# Varying an antibody against dethiobiotin synthetase, one side chain at a time

The target is dethiobiotin synthetase from Cyanophyceae, and the sequence shown may be one domain of it. The site combines proline-rich loops, neighbouring helices and the target's N-terminus.

Target sequence: MNYDTARKVLIDQAITNLDNPDALLTRMQQGKPPVPGQITSILLALKVAFEALKEATTLDRELTYALYLLSLRTQQLFAIGRKNGIDWPPLFKEDLLRISAACESIFSGTWQNS

Starting antibody Fv: VH: QVQLQQSGPRLVRPSQTLSLTCAISGDSVSSSSSAWSWIRQSPSRGLEWLGRTIYYQEWWDDYAVSVKSRITVNPDTSRNQFTLQLNSVTPEDTALYYCARSPIKSGRINGYFDYWGQGTLVTVSS VL: QSALTQPASVSGSPGQSITISCTGTSSDVGGLDLVSWYQQHPDKAPKVLLYEATKRASGVSSRFSGSKSGNTASLTISGLQAEDQADYHCSSVQLDNSIVFGGGTKLTVL

This is the structural model for those sequences.
Amino acid sequence: MNYDTARKVLIDQAITNLDNPDALLTRMQQGKPPVPGQITSILLALKVAFEALKEATTLDRELTYALYLLSLRTQQLFAIGRKNGIDWPPLFKEDLLRISAACESIFSGTWQNS
Amino acid sequence: QVQLQQSGPRLVRPSQTLSLTCAISGDSVSSSSSAWSWIRQSPSRGLEWLGRTIYYQEWWDDYAVSVKSRITVNPDTSRNQFTLQLNSVTPEDTALYYCARSPIKSGRINGYFDYWGQGTLVTVSS
Amino acid sequence: QSALTQPASVSGSPGQSITISCTGTSSDVGGLDLVSWYQQHPDKAPKVLLYEATKRASGVSSRFSGSKSGNTASLTISGLQAEDQADYHCSSVQLDNSIVFGGGTKLTVL
């Protein structure tokens, strides 16, 4: 999978817009669980982005914002939903932690095993 | 123990619809822990994943690009089965067709098939 | 054109170890984290051996092991036995969650 495709997946899942009503951030804001395979696609895209960017010294602003939303904003939405009675799927918190670790790997240039 | 039992005609004429059924025991077609796929095998193309249906809050379908315009995978919760419909077949659709299960954990697709049907050889010929 | 390339055939003698490779094209296989391996005897459905590149499926002998490096996943069969003679397939999950299979490898036990 090439970097441009992976980058587009990450941006589309994180930055809400009118063209993707099933984006992860959009669904979480609505209290909905992820679509089947959605977490798999995000984790695969993060791995591809890491491999392409691990020697880079800069990140583009739009991708950087998407990574912030995927790593931090999802944690906030999870906590808010739980407080408001949303019954998130089992293991969803673990999935969000894996996404956060993968985002950290992209920022640091070193793959975080966990 | 999960078992998958296939049925359907073994000879289909060109331009018609190929239709196969996979009956499930030991699991539910509407289980949110399972994905239900059709896979075919031919000497020229090997194993080829065609598509799947998944129940997770609602029904979701995914189809291989190569057949997306012609394929439908339909669940039937009352009979605990799922069907393959492949429209407008040609002799190139001649293959051994399998149904298969893939586990899902919390919406994650792992992409492996732990239970398979017995296989149905479908010949497309006039 | 398959997104996963396997050798057409491999052979080995009883008691030896053999390795079957599964190589992705650089853009289509995201690090091979979700590779599965299947054994298929003649006139039988495939049987899963490994998933997630290295994990053994339930009831599968520890003689079967998996590894990955770069864009290549490998299935290793140690202590080859006559019943290991079969076709072996790899598969992977793509970014759109579609599944692709390798072309298959025929293992002959001499």
């Amino acid at each position: 999978m090439n970097y441009d495709t992976a980058r587009k997946v990450l941006i589309d899942q994180a930055i809400t817009n009118l063209d993707n009503p099933d984006a992860l951030l959009t669904r979480m804001q609505q209290g909905k669980p992820p679509v089947p395979g959605q977490i798999t696609s995000i984790l695969l895209a993060l791995k591809v982005a890491f491999e392409a960017l691990k020697e880079a010294t800069t990140l583009d602003r739009e991708l950087t914002y998407a990574l912030y939303l995927l790593s931090l904003r999802t944690q906030q939405l999870f906590a808010i939903g739980r407080k408001n009675g949303i019954d998130w799927p089992p293991l969803f918190k673990e999935d969000l932690l894996r996404i956060s670790a993968a985002c950290e790997s992209i920022f640091s240039g070193t793959w975080q095993n966990s | 123990q999960v078992q998958l039992q296939q049925s359907g005609p073994r000879l289909v004429r060109p331009s018609q619809t190929l239709s196969l059924t996979c009956a499930i025991s030991g699991d539910s077609v509407s289980s949110s822990s399972s994905a239900w796929s059709w896979i075919r095998q031919s000497p020229s193309r090997g194993l080829e994943w065609l598509g799947r249906t998944i129940y997770y809050q609602e029904w979701w379908d995914d189809y291989a690009v190569s057949v997306k315009s012609r394929i439908t995978v339909n669940p039937d919760t009352s009979r605990n089965q799922f069907t393959l419909q492949l429209n407008s077949v040609t002799p190139e659709d001649t293959a051994l067709y399998y149904c298969a299960r893939s586990p899902i954990k919390s919406g994650r697709i792992n992409g492996y098939f732990d239970y398979w049907g017995q296989g149905t050889l479908v010949t497309v010929s006039s | 054109q398959s997104a996963l390339t396997q050798p057409a055939s491999v052979s080995g003698s009883p008691g030896q170890s053999i390795t079957i490779s599964c190589t992705g094209t650089s853009s289509d296989v995201g690090g091979l984290d979700l590779v599965s391996w299947y054994q298929q005897h003649p006139d039988k459905a495939p049987k899963v051996l490994l998933y997630e590149a290295t994990k053994r499926a339930s009831g599968v002998s520890s003689r079967f092991s998996g590894s990955k490096s770069g864009n290549t996943a490998s299935l290793t069969i140690s202590g080859l036995q006559a019943e290991d003679q079969a076709d072996y397939h790899c598969s992977s999950v793509q970014l759109d969650n579609s599944i692709v299979f390798g072309g298959g490898t025929k293992l002959t036990v001499l």

All structures and binding outcomes described here come from computation, and none has been measured. Residues are numbered sequentially along each chain, not by an antibody scheme. Each step makes a substitution in the parent, meaning the best design so far, and is judged against it.

## 1. Heavy-chain S106Y

Heavy-chain Ser106, in CDR-H3, forms a hydrogen bond to the backbone of target Pro90. With tyrosine here, the design comes out about level in the prediction. The ring rests against target Pro90 and Leu91 but gives up the bond, probably an even trade. Serine stays.

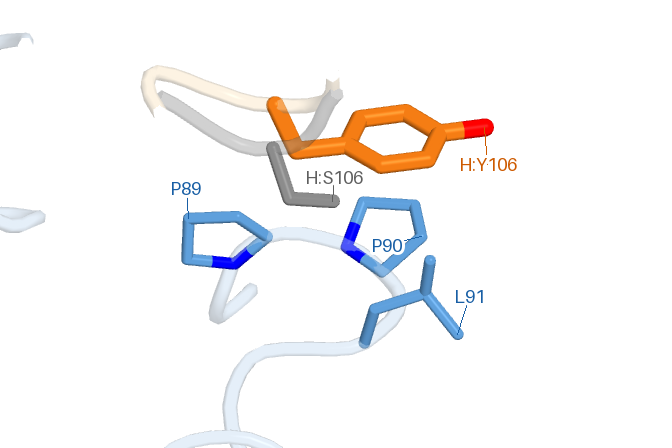
Heavy-chain S106Y beside target Pro89, Pro90 and Leu91, with the old side chain gray, the new one orange and target residues blue. Throughout, dashed lines are the polar contacts of just the one model drawn; the text goes by what most predictions agree on, which may be fewer bonds.

## 2. Heavy-chain W60M

In CDR-H2, heavy-chain Trp60 lies against target Val35 and Pro36. The methionine variant is expected to be a weaker binder. It reaches the same residues, and heavy-chain Gly107 gains a backbone hydrogen bond with target Ile39, but a thin, flexible side chain probably covers this loop less well than a broad ring. The parent keeps tryptophan.

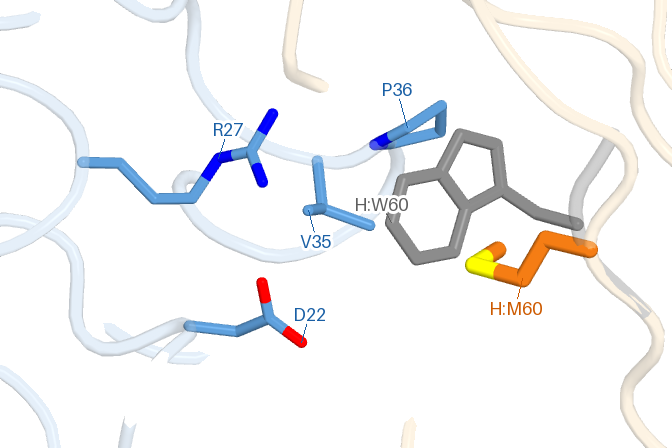
Heavy-chain W60M with target Asp22, Arg27, Val35 and Pro36.

## 3. Heavy-chain R108Y

Heavy-chain Arg108, in CDR-H3, touches target Ile39 and forms a salt bridge with target Asp95, while sitting near the like charge of target Arg98. Tyrosine leaves the prediction much the same. It contacts target Ile39 and Thr40, and relief from repulsion may offset the lost salt bridge. Arginine is retained.

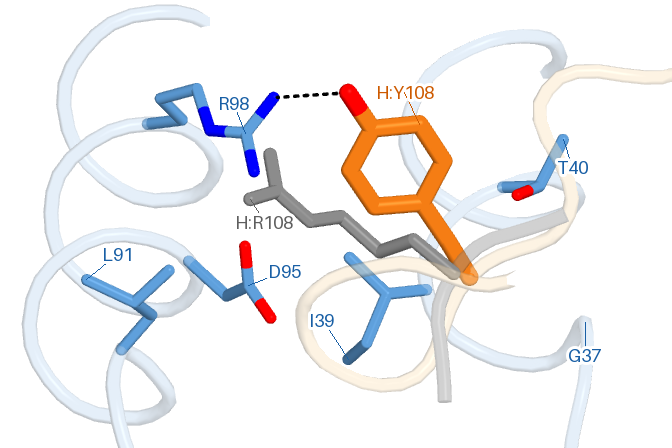
Heavy-chain R108Y among target Ile39, Thr40, Asp95 and Arg98.

## 4. Heavy-chain G107L

Heavy-chain Gly107, also in CDR-H3, meets target Gly37 through a hydrogen bond between their backbones. Leucine comes out far ahead in the prediction.

The bond survives, and the new side chain settles against target Pro34, Pro36 and Pro89. Proline rings offer nonpolar surface, so leucine plausibly fills a hydrophobic space that glycine leaves empty. Its heavy-chain neighbours adjust too: Tyr56 exchanges target Pro36 for Pro89, Ser106 gains a hydrogen bond to target Asp95, and Arg108 touches target Arg98. G107L is carried forward.

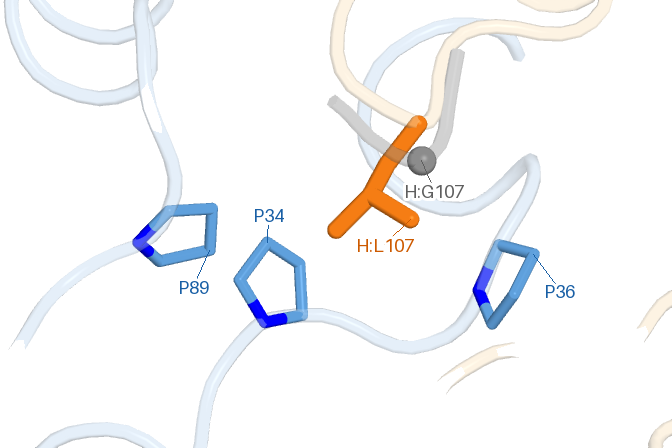
Heavy-chain G107L with target Pro34, Pro36 and Pro89.

## 5. Light-chain N97Q

Light-chain Asn97, in CDR-L3, touches target Gly37 and hydrogen-bonds to its backbone. Lengthening it to glutamine puts the design behind in the prediction.

Glutamine contacts target Gly37, Thr40 and Ser41 but loses the bond. Partly burying an amide without a bonding partner is a likely cost. Heavy-chain contacts also lapse: Tyr56 with target Pro89, Ser106 with target Asp95, and Arg108 with target Ile39. The substitution is dropped.

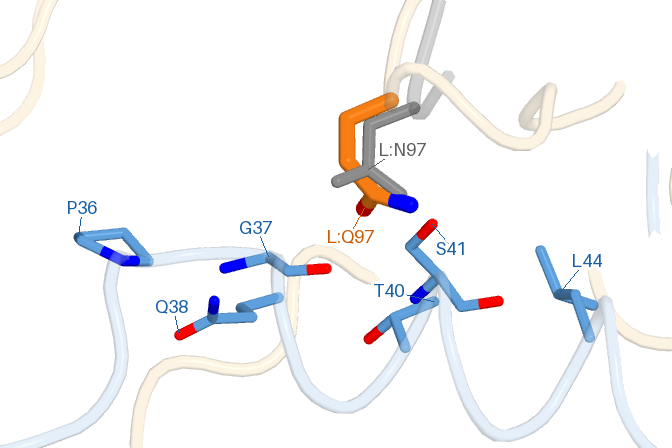
Light-chain N97Q near target Gly37, Thr40 and Ser41.

## 6. Light-chain N97L

The same light-chain Asn97, bonded to the backbone of target Gly37, now becomes leucine. This variant is expected to be a stronger binder.

Like glutamine, leucine touches target Gly37, Thr40 and Ser41 without the hydrogen bond. The contrast suggests that this spot suits a nonpolar group, which sheds water more cheaply than an amide. In the heavy chain, Tyr56 returns from target Pro89 to Pro36, Gln57 eases away from target Pro33, and Ser106 loses its bond to target Asp95. N97L joins the parent.

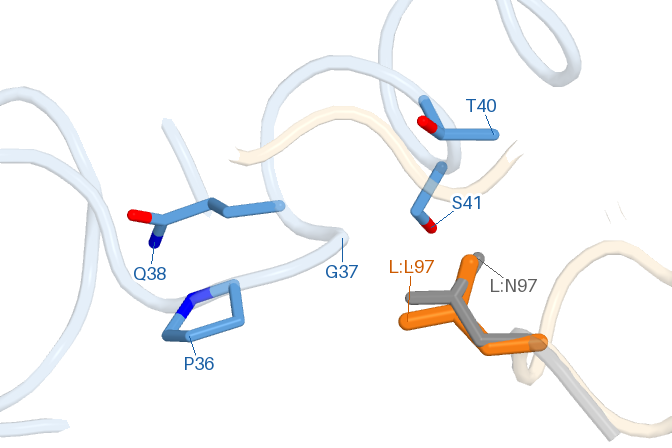
Light-chain N97L near target Gly37, Thr40 and Ser41.

## 7. Light-chain L95I

Light-chain Leu95, in CDR-L3, sits against target Thr5, Ala6, Leu44 and Ala45, with its backbone hydrogen-bonded to target Ser41. The prediction places isoleucine ahead.

Isoleucine keeps the bond and gives up target Thr5 while adding Met1, Val9 and Val48. Branching closer to the backbone seems to fit this hydrophobic patch between helices better. Elsewhere, heavy-chain Trp60 gains contact with target Asp22, and heavy-chain Ser106 loses its bond to target Pro90. L95I is kept.

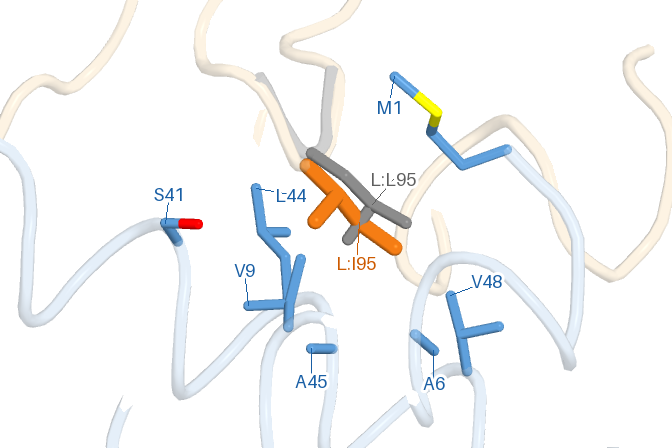
Light-chain L95I with target Met1, Ala6, Val9, Ser41, Leu44, Ala45 and Val48.

## 8. Heavy-chain L107G

Heavy-chain Leu107, lying among target Pro34, Pro36 and Pro89, returns to glycine. A weaker binder is expected. The backbone bond to target Gly37 persists, but this position's proline contacts vanish. New contacts from heavy-chain Gln57 to target Pro33, and from heavy-chain Lys105 and Arg108 to target Leu91, apparently cannot compensate. This supports the space-filling reading of step 4, and leucine stays.

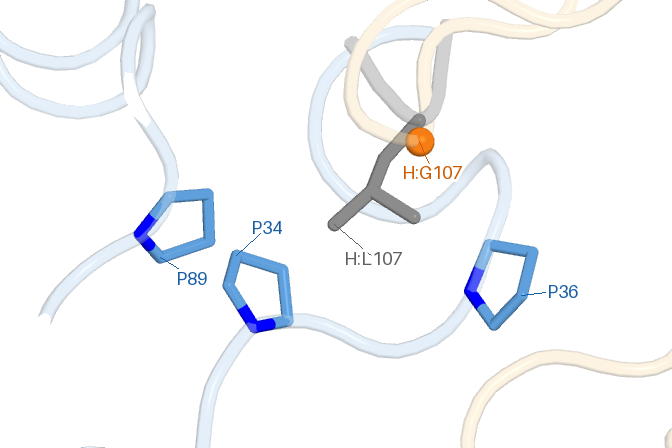
Heavy-chain L107G with target Pro34, Pro36 and Pro89.

## 9. Heavy-chain Q57E

Heavy-chain Gln57, in CDR-H2, only grazes target Pro33. Glutamate is predicted to bind about as well. It makes fuller contact with that proline, and heavy-chain Ser106 regains its bond to target Pro90 while light-chain Ser27 loses one to target Met1. These small shifts may cancel, and the parent is unchanged.

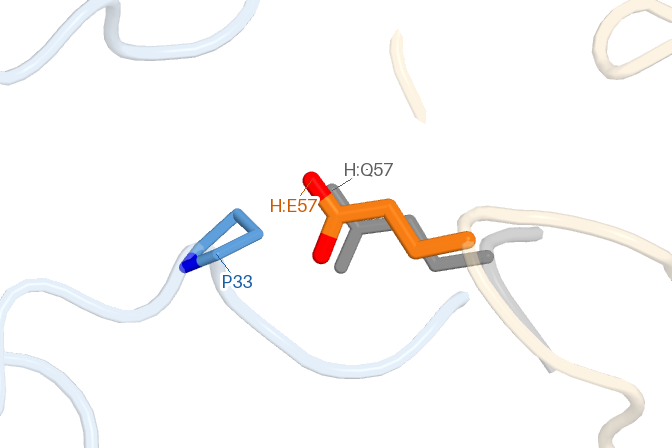
Heavy-chain Q57E beside target Pro33.

## 10. Heavy-chain Q57I

Isoleucine next replaces heavy-chain Gln57 at its glancing contact with target Pro33. The design comes out roughly even in the prediction. Isoleucine leans on the proline, but similar results for amide, acid and hydrocarbon suggest that this position contributes little. Glutamine remains.

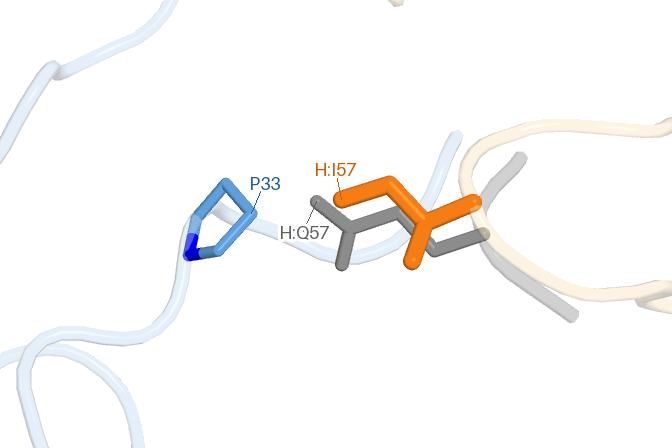
Heavy-chain Q57I beside target Pro33.

## 11. Heavy-chain D114E

Heavy-chain Asp114 belongs to CDR-H3 but has no lasting contact with the target. Glutamate makes little difference to predicted binding, probably because it keeps the charge and also stays out of reach. Light-chain Lys68, in the framework, comes near the like charge of target Lys47 without evident cost. The substitution is not kept.

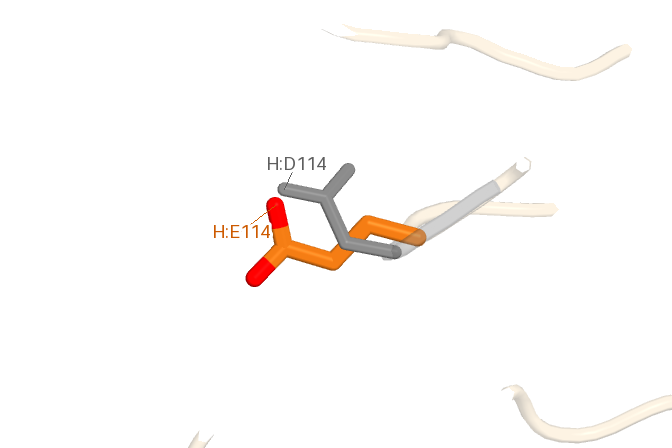
Heavy-chain D114E, with no target residue close enough to draw.

## 12. Light-chain G30A

Light-chain Gly30, in CDR-L1, skims target Leu44, Lys47 and Val48. Alanine comes out neither ahead nor behind in the prediction. It meets target Lys47 and Val48, but a methyl group may bury too little surface to matter. The parent retains glycine.

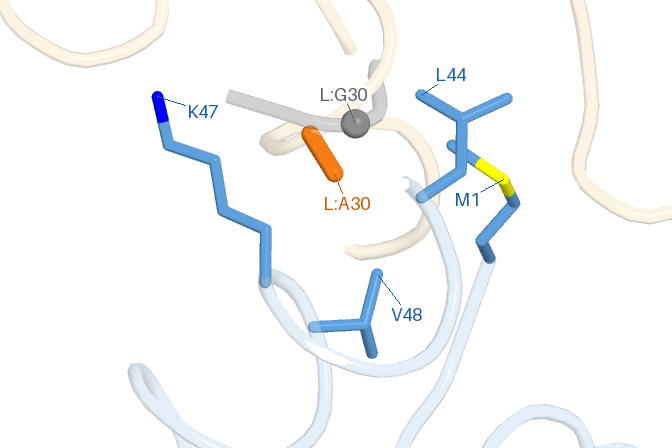
Light-chain G30A with target Met1, Leu44, Lys47 and Val48.

## 13. Light-chain L34E

Light-chain Leu34, in CDR-L1, rests against target Leu44. The glutamate variant is expected to be a comparable binder. The position loses steady contact with the target, while the heavy chain gains some: Gln57 with target Pro33, Ser106 with the backbone of target Pro90, and Ile109 with target Pro36. These may compensate, or the leucine contact may be minor. Leucine stays.

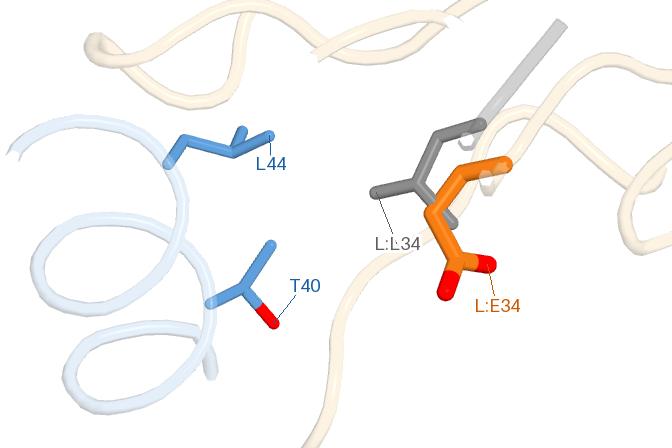
Light-chain L34E with target Thr40 and Leu44.

## 14. Light-chain S27Q

Light-chain Ser27, in CDR-L1, hydrogen-bonds to the backbone of target Met1 and touches target Asn2. The prediction is about unchanged with glutamine, which keeps only the Asn2 contact. A bond to a potentially mobile chain end may be worth little. Serine is retained.

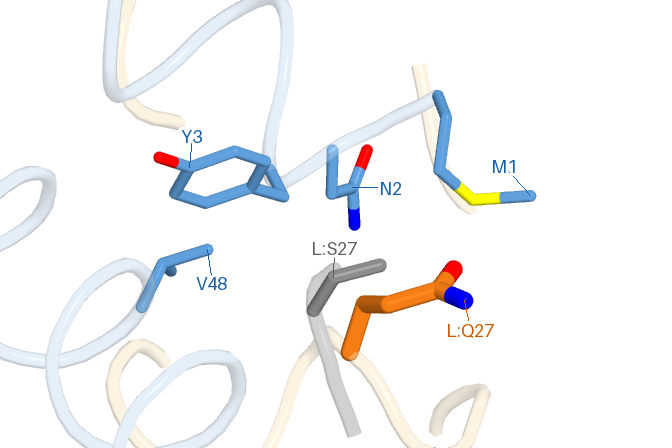
Light-chain S27Q near target Met1, Asn2, Tyr3 and Val48.

## 15. Light-chain V93L

Light-chain Val93, in CDR-L3, contacts target Leu44. Leucine comes out on a par with it in the prediction. Though larger, it only brushes target Thr40 and Leu44, while heavy-chain Ile109 gains contact with target Pro36. The extra bulk apparently finds no space worth filling, so valine stays.

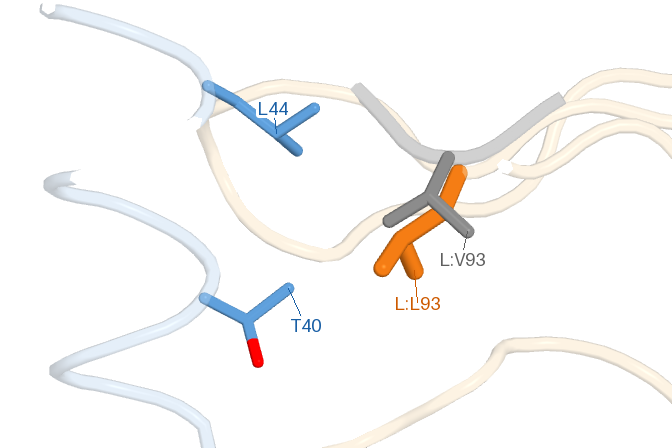
Light-chain V93L with target Thr40 and Leu44.

## The resulting design and what the target wants

The best design of the series is the parent formed in step 7, carrying heavy-chain G107L + light-chain L95I + light-chain N97L. It is expected to be a far stronger binder than the start, and its interface is modelled with confidence.

Final sequence: VH: QVQLQQSGPRLVRPSQTLSLTCAISGDSVSSSSSAWSWIRQSPSRGLEWLGRTIYYQEWWDDYAVSVKSRITVNPDTSRNQFTLQLNSVTPEDTALYYCARSPIKSLRINGYFDYWGQGTLVTVSS VL: QSALTQPASVSGSPGQSITISCTGTSSDVGGLDLVSWYQQHPDKAPKVLLYEATKRASGVSSRFSGSKSGNTASLTISGLQAEDQADYHCSSVQIDLSIVFGGGTKLTVL

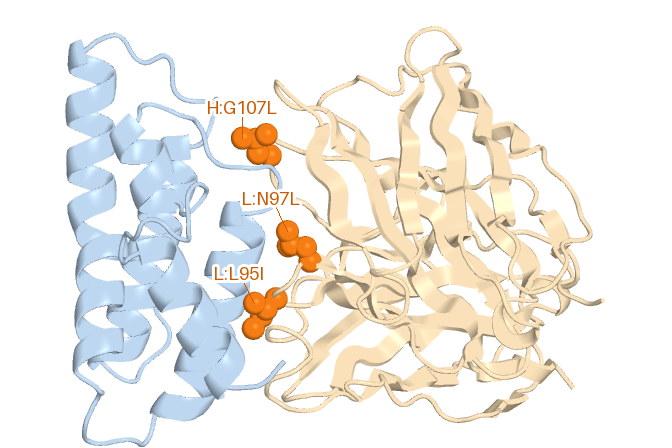
The whole final complex, with the target pale blue, the binder pale orange and side chains that differ from the start as orange spheres.

The predictions favor well-fitted nonpolar side chains on two parts of the target. At the proline-rich loops, they favor leucine at heavy-chain 107, against target Pro34, Pro36 and Pro89, and the broad ring of heavy-chain Trp60 over target Val35 and Pro36. Along the helices, they favor isoleucine at light-chain 95, among target Ala6, Val9, Leu44, Ala45 and Val48, and leucine at light-chain 97, beside target Thr40 and Ser41.

Hydrogen bonds from the antibody backbone accompany this packing: heavy-chain 107 to target Gly37, heavy-chain 109 to target Thr40, and light-chain 95 to target Ser41. Heavy-chain Ile54 and Tyr56 also cover target Pro36, though neither is varied here.

The predictions are indifferent to the substitutions tried at heavy-chain 57, 106, 108 and 114 and at light-chain 27, 30, 34 and 93, even when a salt bridge or hydrogen bond is lost. The choices they disfavor are glycine at heavy-chain 107, methionine at heavy-chain 60 and glutamine at light-chain 97.